# Reshaping an antibody against a histidine kinase

The target is a histidine kinase from Anaerovibrio lipolyticus, possibly a single domain of it: MGLFENFKEFLDNNNYNYEVGPSDEDYNRIILTDEIRNVGRIAIYCRLDVEEKYILVDIYNIAKITSPLKRDELLRLINTLNGSTIFGKYIVTEDGDVILRYSMIDPDRLNYDHFMALLGALLTGLKEDHISKFMKLQWA

The starting binder is an antibody Fv with a heavy chain (HC) and a light chain (LC): VH: EVQLVESGGGLVQPGGSLRLSCAASGFDFSRGSMHWVRQAPGKGLEWVASISTRSGKTYYADSVKGRFTISADTSKNTAYLQMNSLRAEDTAVYYCARRSGYDDPVLAIAYWGQGTLVTVSS VL: DIQMTQSPSSLSASVGDRVTITCRASQSDLDDLAWYQQKPGKAPKLLIYSASTLQSGVPSRFSGSRSGTDFTLTISSLQPEDFATYYCQQRNSYSITFGEGTKVEIK

The two are predicted to dock like this:
Amino acid sequence: MGLFENFKEFLDNNNYNYEVGPSDEDYNRIILTDEIRNVGRIAIYCRLDVEEKYILVDIYNIAKITSPLKRDELLRLINTLNGSTIFGKYIVTEDGDVILRYSMIDPDRLNYDHFMALLGALLTGLKEDHISKFMKLQWA
Amino acid sequence: EVQLVESGGGLVQPGGSLRLSCAASGFDFSRGSMHWVRQAPGKGLEWVASISTRSGKTYYADSVKGRFTISADTSKNTAYLQMNSLRAEDTAVYYCARRSGYDDPVLAIAYWGQGTLVTVSS
Amino acid sequence: DIQMTQSPSSLSASVGDRVTITCRASQSDLDDLAWYQQKPGKAPKLLIYSASTLQSGVPSRFSGSRSGTDFTLTISSLQPEDFATYYCQQRNSYSITFGEGTKVEIK
């Protein structure tokens, strides 16, 4: 049973709500959702390598900041937050989306409970601290 | 600024060959996918081929399998479509295209070239 | 492969009208559908991705929505520059499928 099926089986056995997302040339996708007070629904995209070498997790719908006038401040905020975290790093995409990313290599040895606990910890940090800083910049 | 510029179109006889090029700039070419999409005169859009510039894997529409080959040269930031055994139904404007970013899980194609015309006619 | 049924194939409308275009996917629980506008002699332009997210620089009169396997593009008040052909697009793994297009004519 491959990575994609094993991950789905884990989620099913532990009663996580998820959707199967679109696949492309490189990834199968599993999507979980959560909500952030005053921001709304966020999407957690788990990209599962079709060659089964790694899992990439992106947390989307945090903020979208496209103004060139805000770029330097955004990059400084991202660097500051990234320097203060052990796991998970913020990036800004080509389209101005702020995402929180973490990844794992060699998923055949993955403890799925620890994987999901790390996700929970990252979401807690986002909700309780980081989101307000991004919202301030987005609407400034 | 992302730019995609196609070249290599022209008139060719049935059974002939052409090679299309897509010169890319304004993004990290080595971390993404490139697509060829064609549009026959007066018709809709048809996906032709894709290449992952990360893994090198290639994919084709059934209508072109065995006749067309997509490739990429990351040292030149260029994708190619080698078209062999051309048929009249391959007559189309050929676009190269790219989704918005290699990190983005959304698969929408945000960047398109202006297209190059291929005419297959006796 | 996902089969896409786009309707109508063409429509005529007046400036200021509300215009609705529908794509039905044969199988999809996903919000992964995109909408494109294409004017004659030009490359397609992305309008909407993830079913309802407006691409940067696209006027707010464009919106997308989903109900089950039916996806809808809406132009709330048609403008003269909106005369174009519109395509939906979805993926199944590596395979990309476009709808057959809807030609919007200003009358």

The site spans strands bearing Arg29, Tyr45, Arg47, Tyr60 and Arg101, and loops rich in acids such as Asp24, Glu25, Asp26, Glu51 and Glu94. Binder residues carry HC or LC, and all others belong to the target. Numbering runs sequentially along each chain and follows no antibody scheme.

Every structure here, and every verdict on whether binding rises, falls or holds, comes from computation rather than measurement. Each mutant is compared with the template, the best design so far.

## HC aspartate 104 to serine, LC asparagine 92 to serine

HC Asp104, in CDR-H3, only grazes Tyr60, and LC Asn92 has no lasting target contact. What happens when both become serine?

The calculation favors this mutant, which becomes the template. HC Ser104 brushes Arg47, Thr93 and Arg101, while LC Ser92 stays out of contact. Nearby, HC Pro105 now packs against Asp58 and HC Val106 against Tyr60. Shedding an unpaired charge may help the loop settle, though neither swap is tested alone.

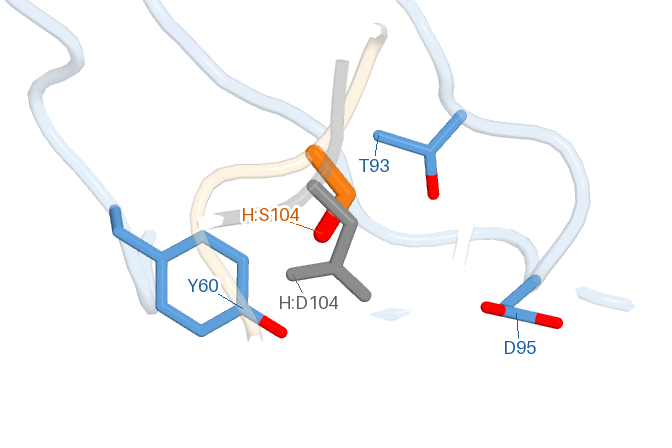
HC aspartate 104 to serine near Tyr60, Thr93 and Asp95, with the old side chain gray, the new one orange and target residues blue. These views use one predicted model apiece and draw its polar contacts as dashes; the discussion ignores those that don't recur across predictions.

## HC serine 55 to threonine, LC threonine 53 to serine

HC Ser55, in CDR-H2, hydrogen-bonds to Asp26, while LC Thr53 makes no regular contact. Does adding a methyl group to one and removing it from the other matter?

The calculation is about indifferent, so the template stays. HC Thr55 trades the hydrogen bond for packing on Glu51, and LC Ser53 remains unengaged. HC Arg54 gains a salt bridge to Glu51, but bonds to Glu94 and Asp95 disappear elsewhere, so gains and losses may cancel.

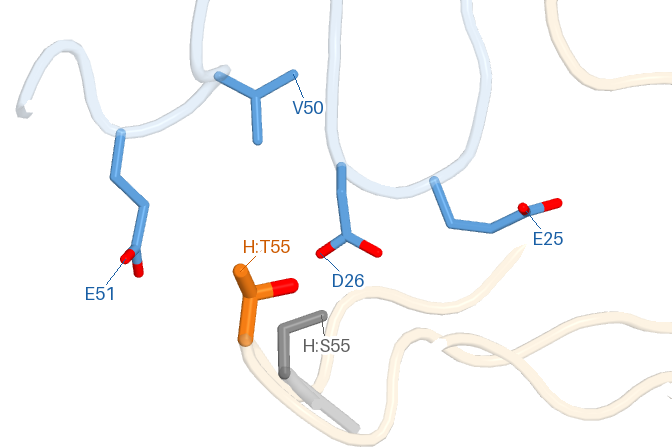
HC serine 55 to threonine beside Glu25, Asp26, Val50 and Glu51.

## HC aspartate 103 to tyrosine, LC arginine 91 to tyrosine

HC Asp103 rests on Thr93, close to the like charge of Glu94, and makes hydrogen bonds involving backbone with Glu94 and Arg101. LC Arg91, in CDR-L3, lies against Pro22 and pairs with Glu25. Can two tyrosines replace these charges?

The pair is strongly disfavored, and the template is kept. No reliable binding pose emerges, so contacts cannot explain the result. One possibility is that a ring is too bulky at HC 103.

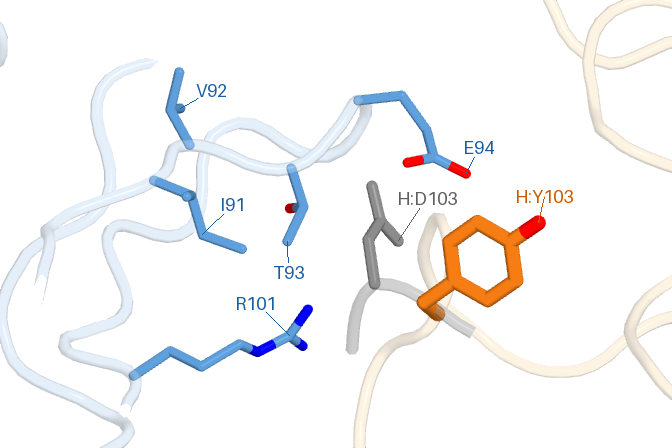
HC aspartate 103 to tyrosine near Thr93, Glu94 and Arg101.

## LC aspartate 29 to asparagine, leucine 30 to tyrosine and threonine 53 to serine

In CDR-L1, LC Asp29 skims Glu19 and LC Leu30 leans on Gly21. LC Thr53 has no settled partner. How does this triple mutant fare?

It is favored by the calculation, and all three swaps carry forward. LC Asn29 packs on Pro22, and LC Tyr30 spreads over Ile31, Thr33, Ala43 and Tyr45. LC Ser53 still finds no partner. The gain plausibly comes from covering a largely nonpolar patch and removing an acid near Glu19, but the shares cannot be separated.

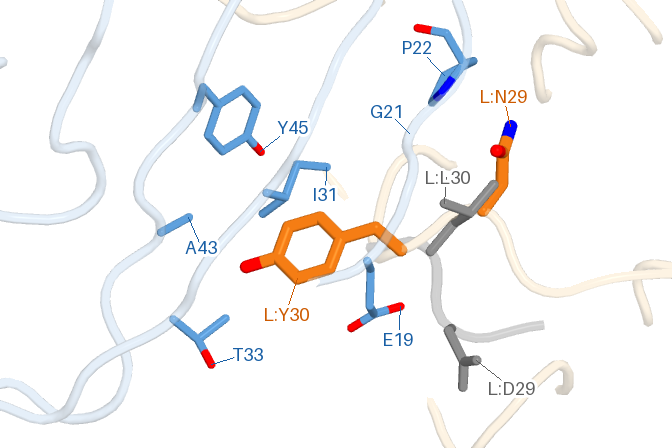
LC leucine 30 to tyrosine and aspartate 29 to asparagine, with Glu19, Pro22, Ile31, Thr33, Ala43 and Tyr45.

## HC serine 52 to proline and serine 104 to proline

HC Ser52 hydrogen-bonds to Asp26, and HC Ser104 now sits against Thr93. What does stiffening both loops do?

The calculation disfavors it heavily and cannot place the antibody with confidence. Proline lacks both a hydroxyl and a backbone NH, so it may break the Asp26 bond or distort either loop. The template is unchanged.

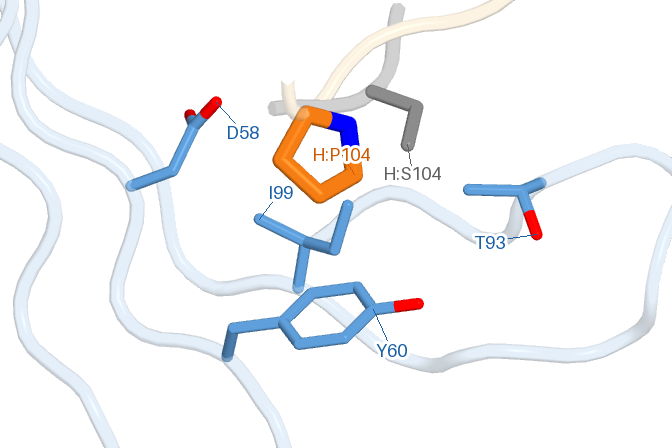
HC serine 104 to proline near Asp58, Tyr60, Thr93 and Ile99.

## HC valine 106 to proline, HC leucine 107 to arginine, LC serine 93 to isoleucine

HC Val106 packs on Tyr60, and HC Leu107 on Pro22, Asp24 and Arg29. LC Ser93 lightly touches Pro22, Ser23 and Asp24. How are a proline, an arginine and an isoleucine received here?

This mutant is strongly disfavored and set aside. Without a trustworthy pose, the cause is uncertain. HC Arg107 could pair with Asp24 but might be repelled by Arg29, and the proline could bend CDR-H3.

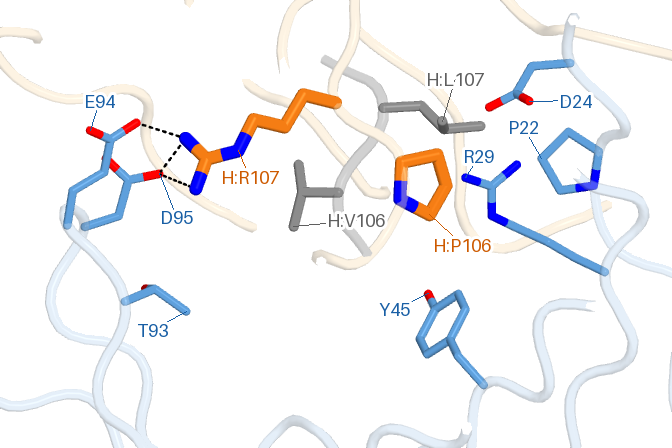
HC leucine 107 to arginine and valine 106 to proline, with Pro22, Asp24, Arg29 and Tyr45 among the target residues shown.

## HC serine 55 to threonine, LC arginine 91 to tyrosine

HC Ser55 now only brushes Asp26 and Glu51. LC Arg91 packs on Pro22 and Asp24 and forms a salt bridge with Glu25. What comes of combining these two earlier swaps?

The calculation favors the combination, making it the new template. HC Thr55 packs on Glu51. LC Tyr91 covers Pro22, Asp24 and Glu25 and hydrogen-bonds to Glu25, while HC Arg99 takes over the salt bridge. The ring seems to add packing without leaving that acid unpaired, although the threonine may contribute too. In hindsight, HC Tyr103 is the likelier culprit in the double-tyrosine mutant.

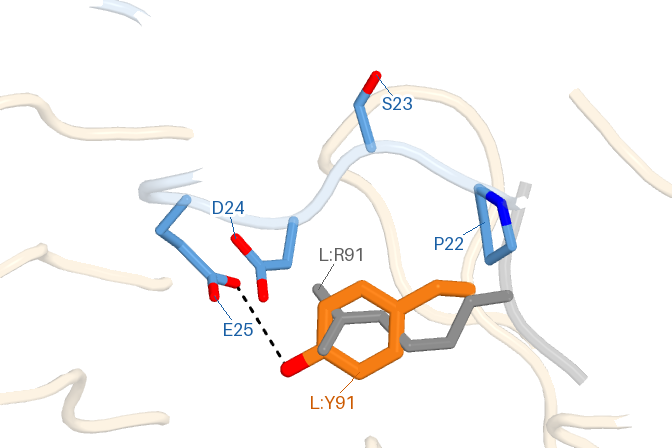
LC arginine 91 to tyrosine beside Pro22, Ser23, Asp24 and Glu25.

## HC serine 50 to histidine and valine 106 to tyrosine

HC Ser50 touches and hydrogen-bonds to Glu25, and HC Val106 rests on Tyr60. What is the effect of a ring at each position?

The mutant is disfavored by a wide margin, so the template stands. HC His50 still bonds to Glu25 and HC Tyr106 still meets Tyr60. However, LC Tyr91 loses its packing on Glu25, and HC Pro105 its packing on Asp58. The larger side chains may be crowding their neighbors.

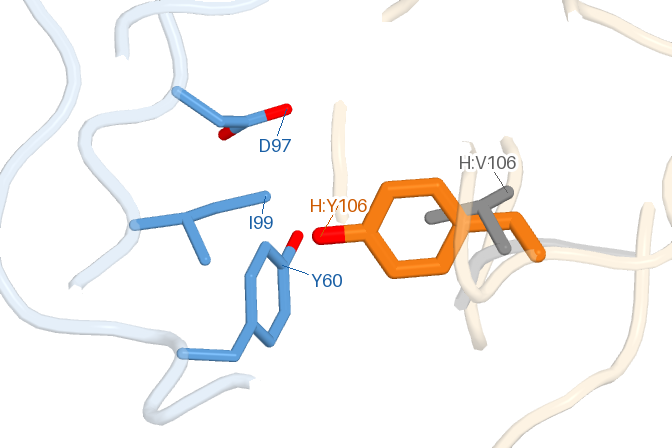
HC valine 106 to tyrosine near Tyr60, Asp97 and Ile99.

## HC arginine 54 to aspartate and tyrosine 102 to arginine

HC Arg54 forms salt bridges with Asp26, Asp49 and Glu51 and hydrogen-bonds to Tyr54. HC Tyr102 lies on Thr93. How does rearranging the charges play out?

The calculation comes down hard against it, and neither swap is kept. HC Asp54 holds no lasting contact, while HC Arg102 hydrogen-bonds to Tyr27 and, through its backbone, to Arg47. The likeliest cost is putting an acid where a positive charge served three target acids.

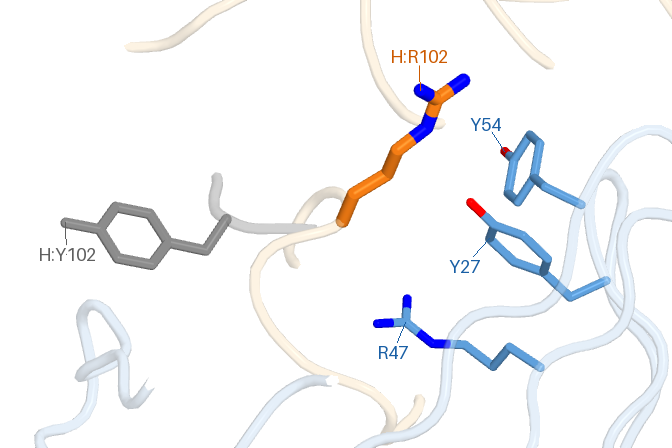
HC tyrosine 102 to arginine near Tyr27, Arg47 and Tyr54, with the old binder laid onto the new pose.

## LC serine 28 to arginine and aspartate 32 to serine

LC Ser28 just reaches Val20, and LC Asp32 just reaches Pro22. What follows from making CDR-L1 more positive?

The mutant is sharply disfavored, with no dependable pose, and the template remains. Such faint contacts do not explain so large a drop. These residues may instead help shape the loop.

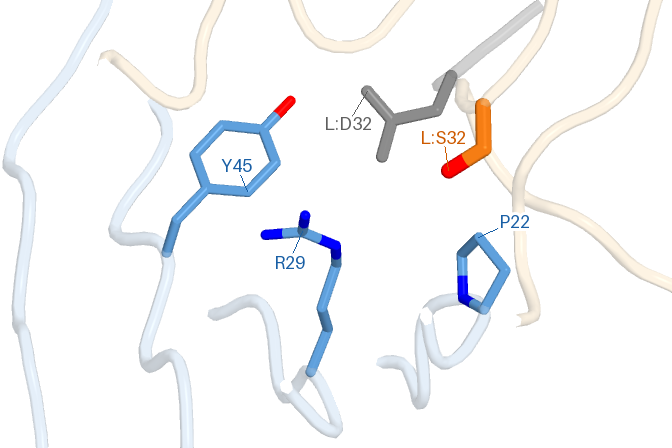
LC aspartate 32 to serine near Pro22, Arg29 and Tyr45, with the mutant laid onto the template's pose.

## LC aspartate 32 to threonine and tyrosine 91 to glutamate

LC Asp32 grazes Pro22, while LC Tyr91 covers Pro22, Asp24 and Glu25 and bonds to the last. Can the negative charge move from one position to the other?

The calculation strongly disfavors the move, and it is dropped. The pose shifts, leaving LC Thr32 skimming Tyr45 and LC Glu91 skimming Pro22. HC Ser33 and HC Ser50 lose contacts with Glu25. Repulsion from the acidic loop is a likely cause, though both mutants lacking LC Asp32 fare badly.

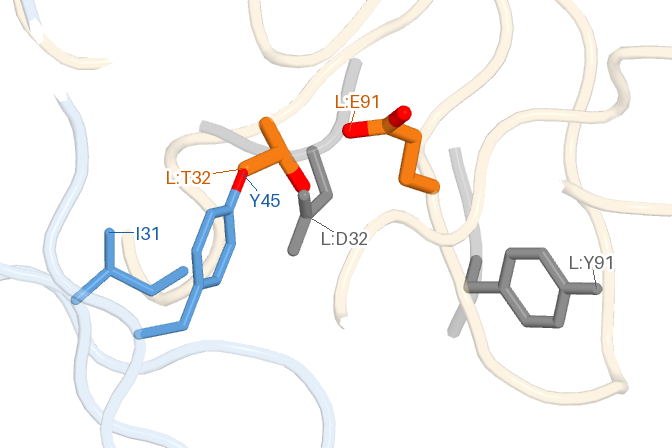
LC tyrosine 91 to glutamate and aspartate 32 to threonine, with Ile31 and Tyr45 shown and the old binder laid onto the new pose.

## HC serine 52 to leucine and leucine 107 to phenylalanine

HC Ser52 bonds to Asp26, and HC Leu107 sits against Pro22, Asp24 and Arg29. How does more hydrophobic bulk perform?

It is heavily disfavored, leaving the template in place. HC Leu52 loses the bond and only brushes Glu25, HC Phe107 makes no steady contact, and HC Ser33 and HC Ser50 again give up contacts with Glu25. Either replacement may be too large to fit against this loop.

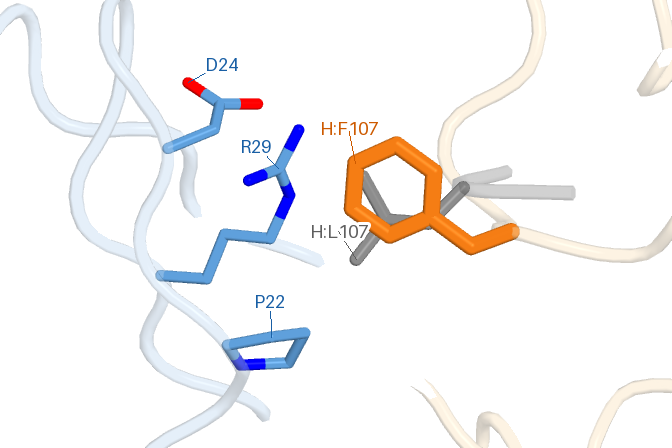
HC leucine 107 to phenylalanine near Pro22, Asp24 and Arg29.

## HC aspartate 103 to glycine, LC serine 28 to proline

HC Asp103 now forms a salt bridge with Arg47, and its backbone bonds to Arg101. LC Ser28 grazes Val20. What happens when one loop is loosened and the other stiffened?

The calculation disfavors this mutant, plainly but not drastically, and the template holds. HC Gly103 makes backbone bonds to both arginines, while LC Pro28 is out of contact. The missing salt bridge is a plausible cost, though the proline may share the blame.

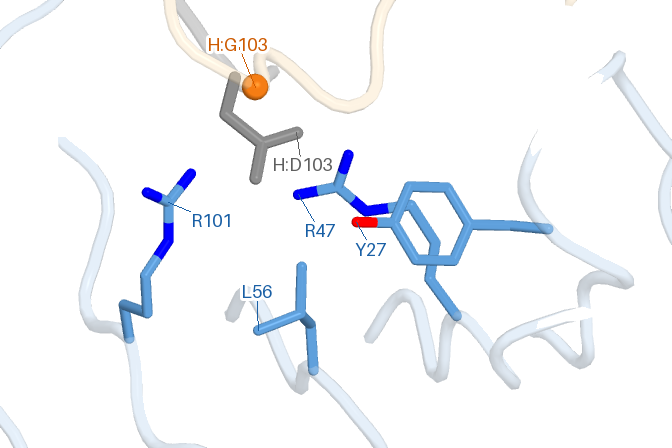
HC aspartate 103 to glycine near Tyr27, Arg47, Leu56 and Arg101.

## HC leucine 107 to valine and tyrosine 111 to phenylalanine

HC Leu107 contacts Pro22, Asp24 and Arg29, and HC Tyr111 hydrogen-bonds to Glu94. Does trimming both make a difference?

The mutant is neither favored nor disfavored to any real degree, so the template is retained. HC Val107 keeps Pro22 and Asp24 but not Arg29, and HC Phe111 loses its contact. The lost interactions may be minor, or offset by a new salt bridge from HC Arg99 to Asp26.

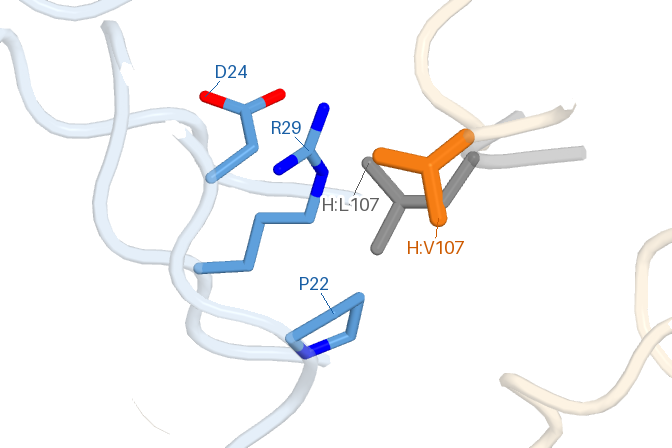
HC leucine 107 to valine near Pro22, Asp24 and Arg29.

## The resulting design

The best design is the mutant that brought in HC Thr55 and LC Tyr91. It also inherits HC Ser104 and LC Asn29, Tyr30, Ser53 and Ser92. The calculation favors it greatly over the start and models its interface with confidence.

Its sequence is: VH: EVQLVESGGGLVQPGGSLRLSCAASGFDFSRGSMHWVRQAPGKGLEWVASISTRTGKTYYADSVKGRFTISADTSKNTAYLQMNSLRAEDTAVYYCARRSGYDSPVLAIAYWGQGTLVTVSS VL: DIQMTQSPSSLSASVGDRVTITCRASQSNYDDLAWYQQKPGKAPKLLIYSASSLQSGVPSRFSGSRSGTDFTLTISSLQPEDFATYYCQQYSSYSITFGEGTKVEIK

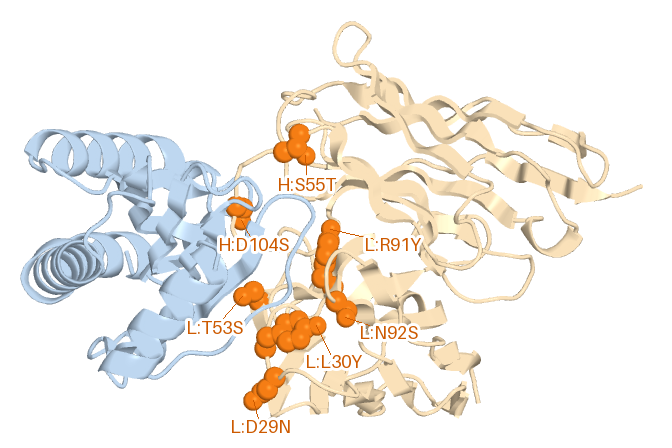
The whole final complex, with the target pale blue, the binder pale orange and side chains that differ from the start as orange spheres.

## What this target wants from a binder

The predictions favor meeting the target's acids with positive charges and hydroxyls. HC Arg54 serves Asp26, Asp49 and Glu51, and HC Arg99 serves Asp24 and Glu25. Small serines at HC 33, 50 and 52 hydrogen-bond to Glu25 or Asp26, while tyrosine at LC 91 both packs and bonds.

Over the strands, they favor a compact CDR-H3: an acid at HC 103 facing Arg47, serine at HC 104, and HC Pro105 and HC Val106 against Tyr60. HC 107 suits a modest aliphatic residue such as leucine or valine. A ring at LC 30 may usefully cover the patch around Ile31 and Tyr45.

They argue against acids at HC 54 or LC 91, extra bulk at HC 50, 52, 103, 106 or 107, new loop prolines, and replacing LC Asp32. Because swaps always came in groups, each of these single-position lessons is an inference.